User: The target is NADH-quinone oxidoreductase from a Dehalococcoidia bacterium.

Target sequence: MTRPLSGKELHDYLVQEFGAYLLDYGEESIFIDPQKIEEVCEYLRNSPELKFSFLNSITSVDYVEYFEVVYHITSFSYNTKAVLKVRVYGREEPALPSVCSVWPGANFQEREIFDLMGLSFKGHPNLKRIMLWEGFPGHPHRRDFEDVVKY

Starting antibody Fv, with the heavy chain (HC) and light chain (LC) each numbered sequentially: VH: QVQLQESGPGLVKPSETLSVTCTVSGGSISDDIYYWGWIRQPPGKGLEWIGSIDQFRVTDYNPSLKSRVTISVDTSKNQFSLKLSSVTAADTAVYYCARQFYTLNESTGRPILIGFDHWGQGTLVTVSS VL: DIQMTQSPSTLSASVGDSVTITCRASQSIRKYVAWYQQKPGKAPKLLIYKASTLYSGVPSRFSGSGSGTEFTLTISSLQPDDFATYYCQQYYWVYQTFGQGTKLEIK

The predicted pose of the binder on its target:
């Protein structure tokens, strides 16, 4: 059985390196400053005591005031899993760093979020639309989306 | 005591695959919590870590070699092996296998893999026509 | 990648001298440094880990120090057996790197 690390355990692992960027934690998750998400993920993957070598999923939720990006990761070496959350503010050009450099499997999932939610991932090697055609107006999974045809 | 012994081809032609095997005695690869690594040293030059594998077969590879490297375990023979594809003369080296030593993190109680405390004798592999 | 840069590349000294070898990391690695001794034709031997902890069986004339980006190996009262090549290594990441080595020669 894969054991979920608590938010407190995650905080305790990360505080020495990332203290100011650990914004909050819940019972089974931790909130990371978006400007440090790539570095935190790199540490979780590459620290010999953590070895989170597998990215299960990246999902995004539109809460209108911000987008929340959720990362589910697993360490097979230690039979543990973790949940990371990032809040991205702004509606016009919301962006955060890509984690493709940490887990190549992030590629498709970041492209899906870009296509459907309009979140940009800085440093993504091929950030283009995959679910909708290139000229599609807007991002249909946003809460403020309107189905409006434009020229 | 844990002992490691490399066996390899001695000579490999350019563009082919280099293969070296480490046989472990005095302990079990599958029952230990140690990690098992490959390090090489070109003649007259320094040490280069190639990669490591743990008992759960999770691998970590040197990023500069990652596209060409495979490390695997054969638990029935108590061996772990290195394959390096598309070799050139620059891959001529003494190839060492080694066990990674660990200690416990005092704050978390988790193992921290450190360095290599047990090494094989090394085997020279020459890449030449 | 975390690069480890050793200095000097070559060091000449006499029996009874004290010498210091320096290793610099390209980023902070806290105390996750190991030091190795290697003699010609032999595998490396672990001397020090966690920047300053002596590995079992290593003579006390070997000592290490440092934290962050700068680390030193000091050998006090050199013995004939100490003339070898010395390597530092970081293990802050799973992707481990060695310094380029320091050859300690008899003067």
């Amino acid at each position: 059985m894969t054991r979920p690390l608590s938010g407190k355990e995650l905080h305790d692992y990360l505080v020495q390196e990332f203290g100011a960027y650990l914004l909050d934690y819940g019972e089974e998750s931790i909130f990371i400053d978006p400007q440090k998400i790539e570095e935190v993920c790199e540490y979780l993957r590459n620290s010999p005591e953590l070895k989170f070598s597998f990215l299960n999923s990246i999902t995004s939720v539109d809460y209108v005031e911000y987008f929340e990006v959720v990362y589910h990761i697993t360490s097979f070496s230690y039979n543990t899993k973790a949940v990371l959350k990032v809040r991205v503010y702004g509606r016009e050009e919301p962006a955060l760093p890509s984690v493709c450099s940490v887990w190549p499997g992030a590629n498709f999932q970041e492209r899906e979020i870009f296509d459907l939610m309009g979140l940009s991932f800085k440093g993504h090697p091929n950030l283009k639309r995959i679910m909708l055609w290139e000229g599609f107006p807007g991002h249909p999974h946003r809460r403020d989306f309107e189905d409006v045809v434009k020229y | 005591q844990v002992q490691l012994q490399e066996s390899g081809p001695g000579l490999v032609k350019p563009s082919e695959t280099l293969s070296v095997t480490c046989t472990v005695s005095g302990g079990s690869i599958s029952d230990d919590i140690y990690y098992w690594g490959w390090i090489r040293q070109p003649p007259g030059k320094g040490l280069e870590w190639i990669g490591s594998i743990d008992q759960f077969r999770v691998t970590d590879y040197n990023p500069s070699l990652k596209s060409r490297v495979t490390i695997s375990v054969d638990t029935s023979k108590n061996q772990f092996s290195l394959k390096l594809s598309s070799v050139t003369a620059a891959d001529t080296a003494v190839y060492y296998c080694a066990r990674q030593f660990y200690t416990l993190n005092e704050s978390t109680g988790r193992p921290i893999l450190i360095g290599f405390d047990h090494w094989g004798q090394g085997t020279l592999v020459t890449v030449s026509s | 990648d975390i690069q480890m840069t050793q200095s000097p590349s070559t060091l000449s000294a006499s029996v009874g001298d004290s010498v210091t070898i320096t290793c610099r990391a390209s980023q902070s690695i806290r105390k996750y440094v190991a030091w190795y001794q290697q003699k010609p034709g032999k595998a490396p031997k672990l001397l020090i880990y966690k920047a300053s902890t002596l590995y079992s069986g290593v003579p006390s004339r070997f000592s290490g120090s440092g934290s962050g980006t700068e680390f030193t190996l000091t050998i006090s009262s050199l013995q004939p057996d100490d003339f070898a090549t010395y390597y530092c290594q970081q293990y802050y990441w799973v992707y481990q790197t060695f310094g380029q080595g320091t050859k300690l020669e008899i003067k």

Model: All structures and binding outcomes discussed here are computed predictions rather than measurements.

User: The first candidate has HC Y to E at position 35 and LC Y to Q at position 91. These tyrosines only graze target K51 and P48, respectively. How does it fare?

Model: It outperforms the starting design in silico by a wide margin and becomes the running best, so both edits carry forward. HC E35 forms a salt bridge with target K51, which loses its bridge to HC D54, while LC Q91 still just grazes target P48. Placing an acid beside the lysine plausibly helps, though neither edit is tested alone.

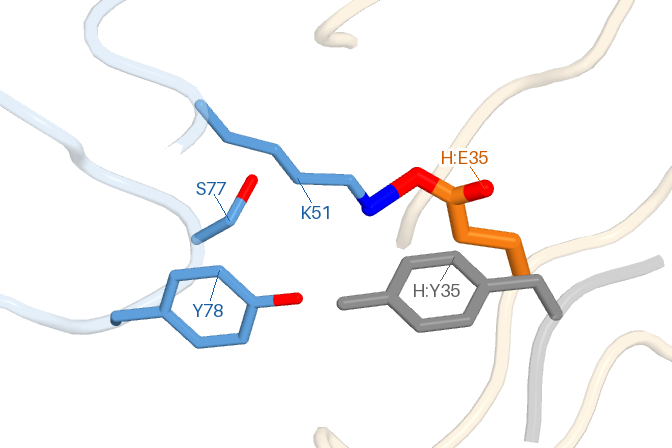
HC Y to E at position 35, with the old side chain gray, the new one orange and target K51, S77 and Y78 blue. The close-ups each come from a single predicted structure, whose polar contacts are dashed; the description keeps to bonds found in a majority of the models.

User: What about HC I to N at position 112 and L to Y at position 113? The isoleucine brushes target E49, and the leucine rests against target P48.

Model: This pair underperforms the running best in silico. HC N112 has no stable contact, HC Y113 stays against target P48, and LC V94 gains contact with target K51. The contacts do not clearly explain the decline.

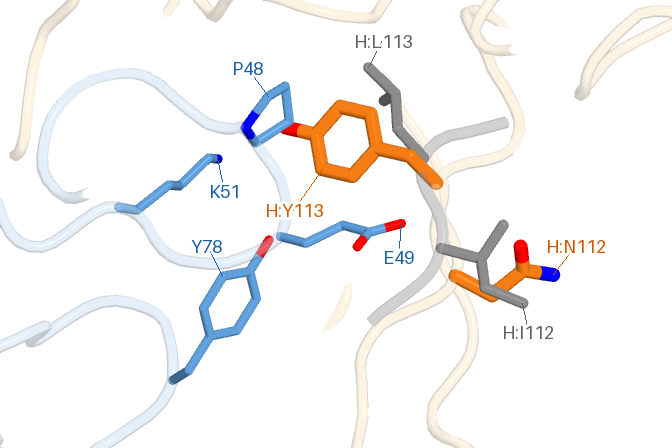
HC I to N at position 112 and L to Y at position 113, with target P48, E49, K51 and Y78.

User: Next come HC D to F at position 32, HC V to I at position 58 and LC Y to K at position 32. The aspartate has no steady partner, the valine skims target S53, F76 and S77, and the tyrosine lies against target E49 and hydrogen-bonds to it.

Model: The result is about level in silico, so the running best stays. LC K32 makes a salt bridge with target E49, perhaps an even trade for the hydrogen bond, and both new HC residues touch the target only lightly. Added links from HC R110 to target D12 and LC R30 to target Q16 bring no net gain.

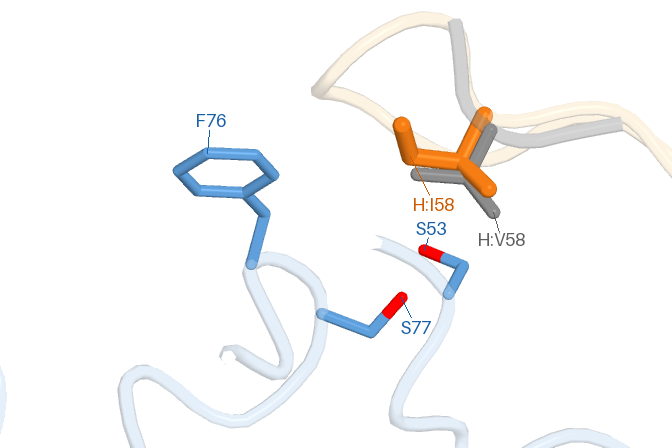
HC V to I at position 58, with target S53, F76 and S77.

User: HC Y102 sits against target P48 and Y78, and HC I112 brushes target E49. What happens with Y to N at position 102 and I to D at position 112?

Model: In silico, the candidate underperforms. HC N102 scarcely reaches target Y78, HC D112 has no lasting contact, and LC Y95 loses its hydrogen bond to target N46. Reduced packing may contribute, as may an acid near the negatively charged target E49.

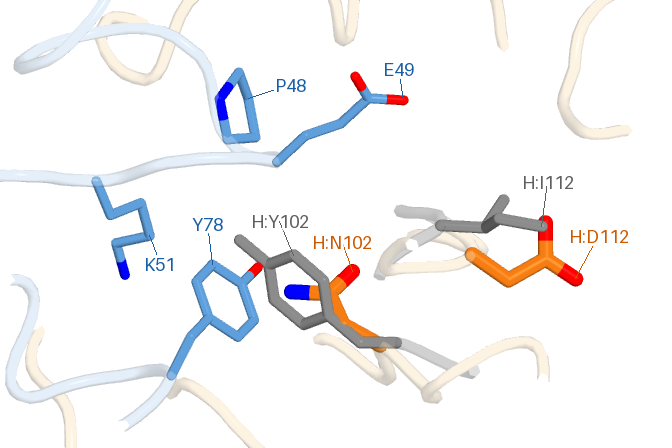
HC Y to N at position 102 and I to D at position 112, with target P48, E49, K51 and Y78.

User: Consider HC V to I at position 58 with LC W to S at position 93. The valine skims target S53, F76 and S77, while the tryptophan covers target E42, Y43 and N46.

Model: It roughly matches the running best in silico and is not kept. LC S93 only grazes target N46 and P48, and hydrogen bonds elsewhere to target N46 and E49 disappear. New packing, including HC I58 against target F76, may compensate. The large ring appears dispensable.

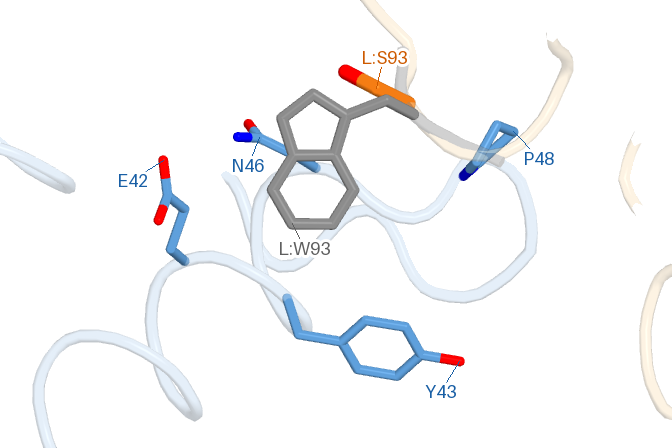
LC W to S at position 93, with target E42, Y43, N46 and P48.

User: How about HC Y to T at position 102, LC Y to E at position 32 and LC Y to R at position 95? The first tyrosine contacts target P48 and Y78, and the others hydrogen-bond to target E49 and N46, respectively.

Model: Performance is about unchanged in silico, and the running best stands. HC T102 retains contact with target Y78, LC R95 brushes target E42 and N46, and LC E32 puts a like charge near target E49. The contacts do not explain why these apparent costs are tolerated.

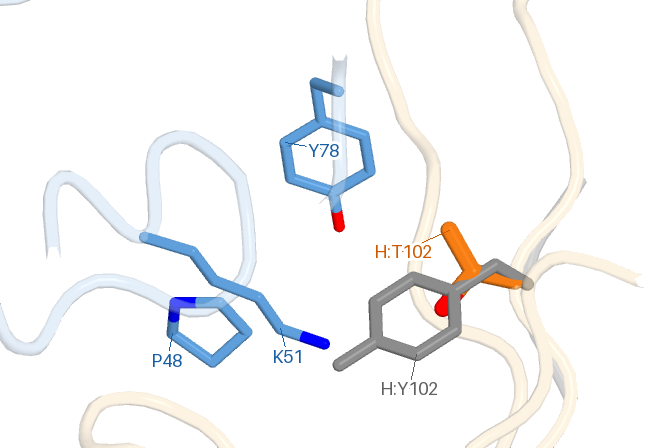
HC Y to T at position 102, with target P48, K51 and Y78.

User: Another candidate has HC D to S at position 60 and I to H at position 112. The aspartate forms a salt bridge with target R45, and the isoleucine grazes target E49.

Model: That combination underperforms in silico. HC S60 has no steady contact, while HC H112 still grazes target E49. A neutral serine cannot pair charges with target R45, which is a likely cost, although HC Y102 also leaves target Y78 and LC Y32 loses its hydrogen bond to target E49.

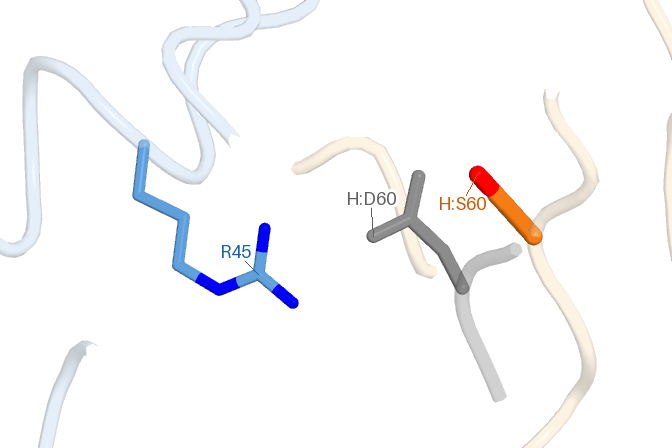
HC D to S at position 60, with target R45.

User: Suppose HC V to I at position 58 comes with LC W to Y at position 93. Again, the valine skims target S53, F76 and S77, and the tryptophan covers target E42, Y43 and N46.

Model: It underperforms heavily in silico. LC Y93 hydrogen-bonds to target E42 and rests on N46, but the interface rearranges. LC R30 moves from target Q16 toward E42 and Y43, HC I58 has no stable contact, and HC D60 loses target R45. The serine candidate shares the HC edit and holds level, which points to tyrosine, possibly because it favors a shifted pose.

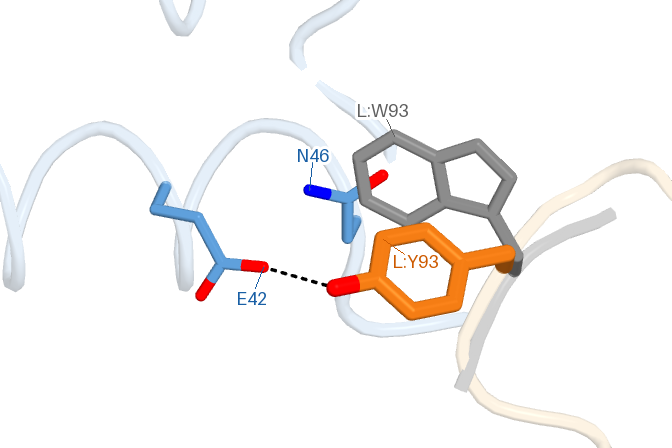
LC W to Y at position 93, with target E42 and N46 and the old binder overlaid on the new pose.

User: And HC V to I at position 58 with HC R to I at position 110? The valine has the same light contacts, and the arginine lies against target Y13.

Model: This one underperforms in silico. HC I110 still meets target Y13, and HC I58 just reaches target S77. Since the edit at 58 also appears in level candidates, suspicion falls on losing the arginine, whose charge may suit nearby acids such as target D12.

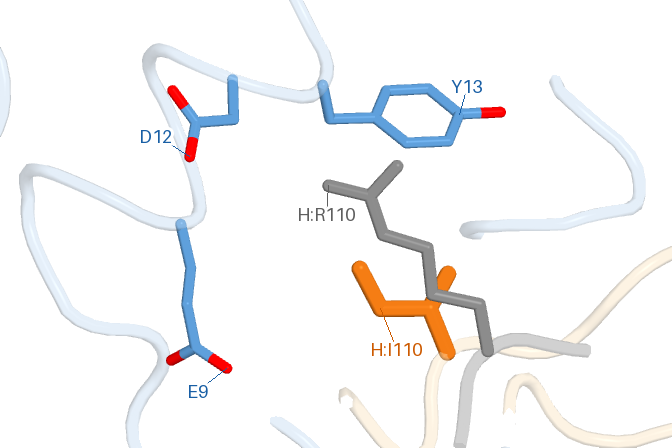
HC R to I at position 110, with target E9, D12 and Y13.

User: What follows from HC I to V at position 112 and LC Y to E at position 92? The isoleucine brushes target E49. The tyrosine hydrogen-bonds to target E17 and nestles against E17 and Y43.

Model: The candidate underperforms by a large margin in silico. No reliable bound arrangement is predicted, so its contacts cannot be described. Replacing an aromatic hydrogen-bond donor with an acid beside target E17 could remove packing and add repulsion, though the HC edit may share the blame.

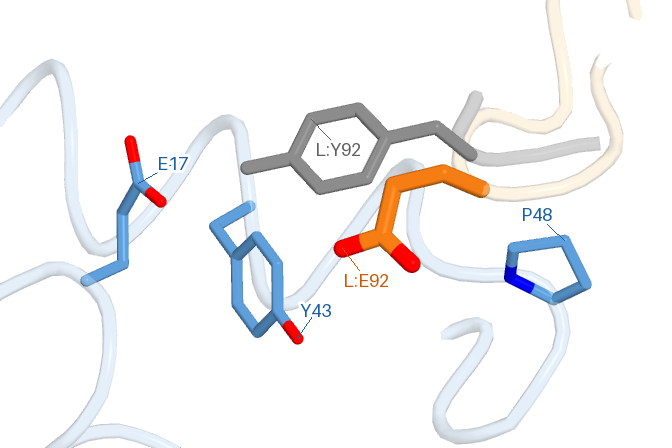
LC Y to E at position 92, with target E17, Y43 and P48.

User: Now take HC E to D at position 35, HC Y to F at position 102 and LC W to T at position 93. The glutamate pairs with target K51, the tyrosine contacts target P48 and Y78, and the tryptophan covers target E42, Y43 and N46.

Model: Together they outperform the running best in silico, and all three carry forward. HC D35 and HC D54 now both form salt bridges with target K51, and HC L113 gains packing against target E49. HC F102 and LC T93 make only light contact, while LC Y32 and LC Y95 lose their hydrogen bonds. The shorter acid may let two carboxylates share the lysine, but no single edit can be credited.

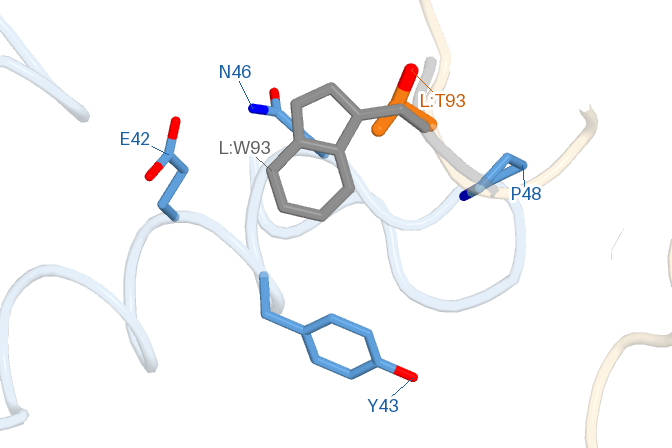
LC W to T at position 93, with target E42, Y43, N46 and P48.

User: What of HC Q to E at position 100, HC R to I at position 110 and LC R to S at position 30? The glutamine has no steady contact, and HC R110 lies on target Y13. LC R30 touches target Q16 and forms a salt bridge with E17.

Model: Against the new running best, it underperforms in silico. HC E100 finds no partner, and HC I110 keeps target Y13. LC S30 hydrogen-bonds to target E17, which loses both the salt bridge and its hydrogen bond from LC Y92. Removing positive charge near this acidic stretch probably hurts.

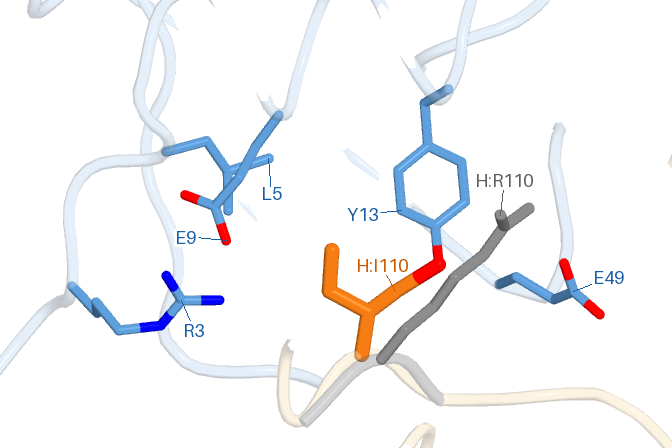
HC R to I at position 110, with target residues including E9, Y13 and E49.

User: Next are HC I to K at position 112, HC L to W at position 113 and LC Y to T at position 32. The isoleucine and tyrosine graze target E49. The leucine fits against target P48 and E49, with a backbone hydrogen bond to the latter.

Model: In silico, this set underperforms severely. HC W113 contacts target P48 and hydrogen-bonds to its backbone, but HC K112 and LC T32 have no stable partners. Salt bridges from HC D54 to target K51 and LC K50 to target E49 vanish, despite gains elsewhere. The bulky tryptophan may disturb the fit around this loop, though its effect is not isolated.

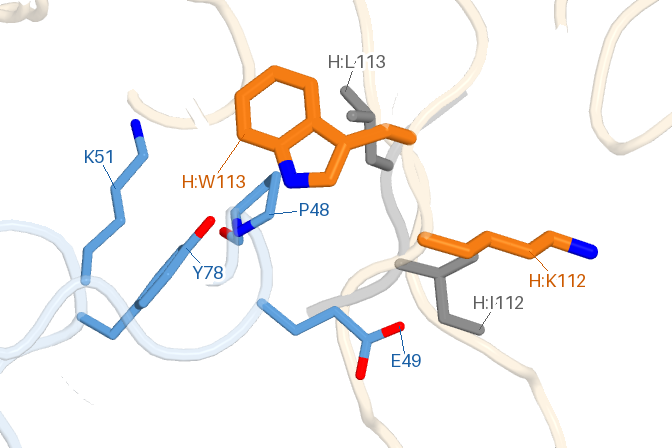
HC I to K at position 112 and L to W at position 113, with target P48, E49, K51 and Y78.

User: HC F102 lightly touches target P48 and Y78, as LC T93 does target N46 and P48. How do F to I at position 102 and T to D at position 93 compare?

Model: They come out about even in silico and are not adopted. HC I102 settles against target Y78, and LC D93 against target N46. Closer contact brings no evident benefit, suggesting some freedom at both positions.

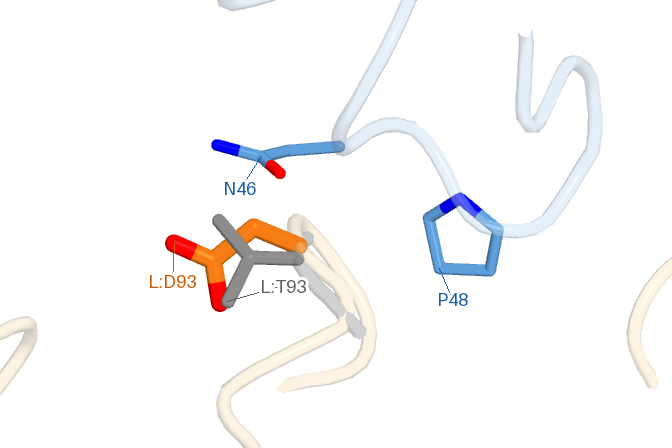
LC T to D at position 93, with target N46 and P48.

User: What about HC I to L at position 112 with LC Y to K at position 32? Both old residues just brush target E49.

Model: The candidate is on a par with the running best in silico and does not replace it. HC L112 keeps the light contact, and HC R110 gains a salt bridge to target D12. LC K32 pairs with target E49 as LC K50 lets go, so one bridge seems simply to replace another.

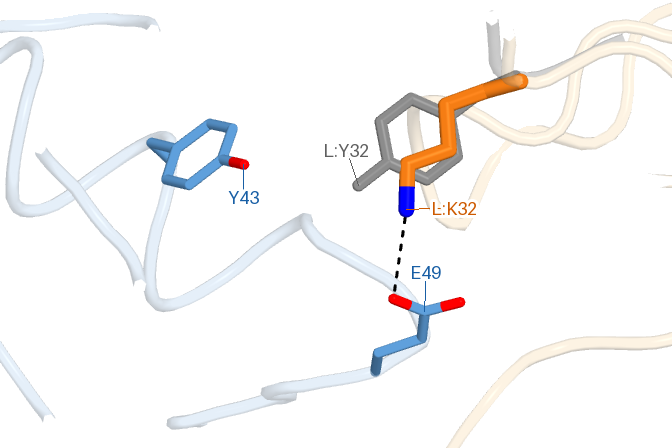
LC Y to K at position 32, with target Y43 and E49.

User: And LC K to T at position 31 alongside LC Y to K at position 32? The old lysine has no steady contact, and the tyrosine grazes target E49.

Model: Little changes in silico, so neither edit is kept. LC T31 finds no partner, and LC R30 gains a hydrogen bond to target Q16. LC K32 again takes target E49 from LC K50, consistent with an even exchange.

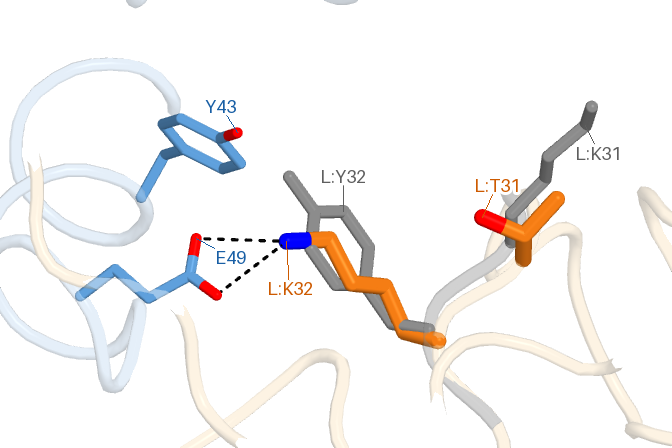
LC K to T at position 31 and Y to K at position 32, with target Y43 and E49.

User: Which design is best overall, and what does this target want from a binder?

Model: The best is the eleventh candidate: VH: QVQLQESGPGLVKPSETLSVTCTVSGGSISDDIYDWGWIRQPPGKGLEWIGSIDQFRVTDYNPSLKSRVTISVDTSKNQFSLKLSSVTAADTAVYYCARQFFTLNESTGRPILIGFDHWGQGTLVTVSS VL: DIQMTQSPSTLSASVGDSVTITCRASQSIRKYVAWYQQKPGKAPKLLIYKASTLYSGVPSRFSGSGSGTEFTLTISSLQPDDFATYYCQQQYTVYQTFGQGTKLEIK

It far outperforms the start in silico and has a confidently predicted interface. Its net edits are HC Y to D at position 35, HC Y to F at position 102, LC Y to Q at position 91 and LC W to T at position 93.

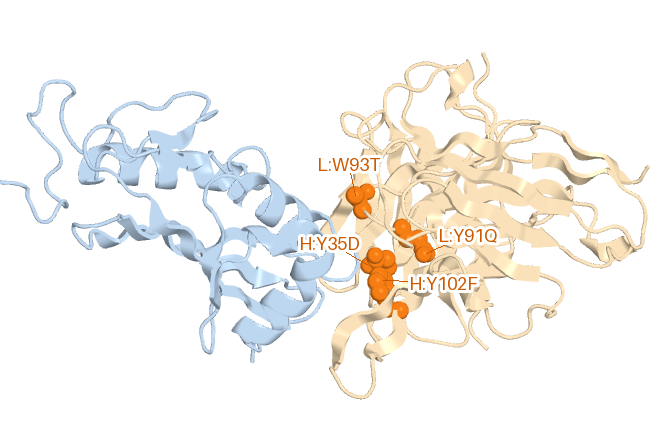
The final complex, with the target pale blue, the binder pale orange and side chains that differ from the start as orange spheres.

The predictions favor complementary charges: acids at HC 35 and 54 for target K51, an acid at HC 60 for target R45, arginine at LC 30 for target E17, and a lysine at LC 50 or 32 for target E49. They also favor keeping HC R110 on target Y13, LC Y92 against target E17 and Y43, and leucine-sized aliphatic side chains at HC 112 and 113 near target P48 and E49.

Nonpolar contacts, untested by edits, complete the modelled interface. HC F56 meets target F76 and S77, HC I33 and P111 meet target Y78, and LC V94 meets target P48 and N46, adding a backbone hydrogen bond to N46.

Small polar residues are tolerated at LC 93, and aromatic or branched ones at HC 102. With the caution that edits come in groups, the predictions favor avoiding tyrosine at LC 93, an acid at LC 92, polar residues at HC 112, large rings at HC 113, and the removal of charges facing target R45 and E17.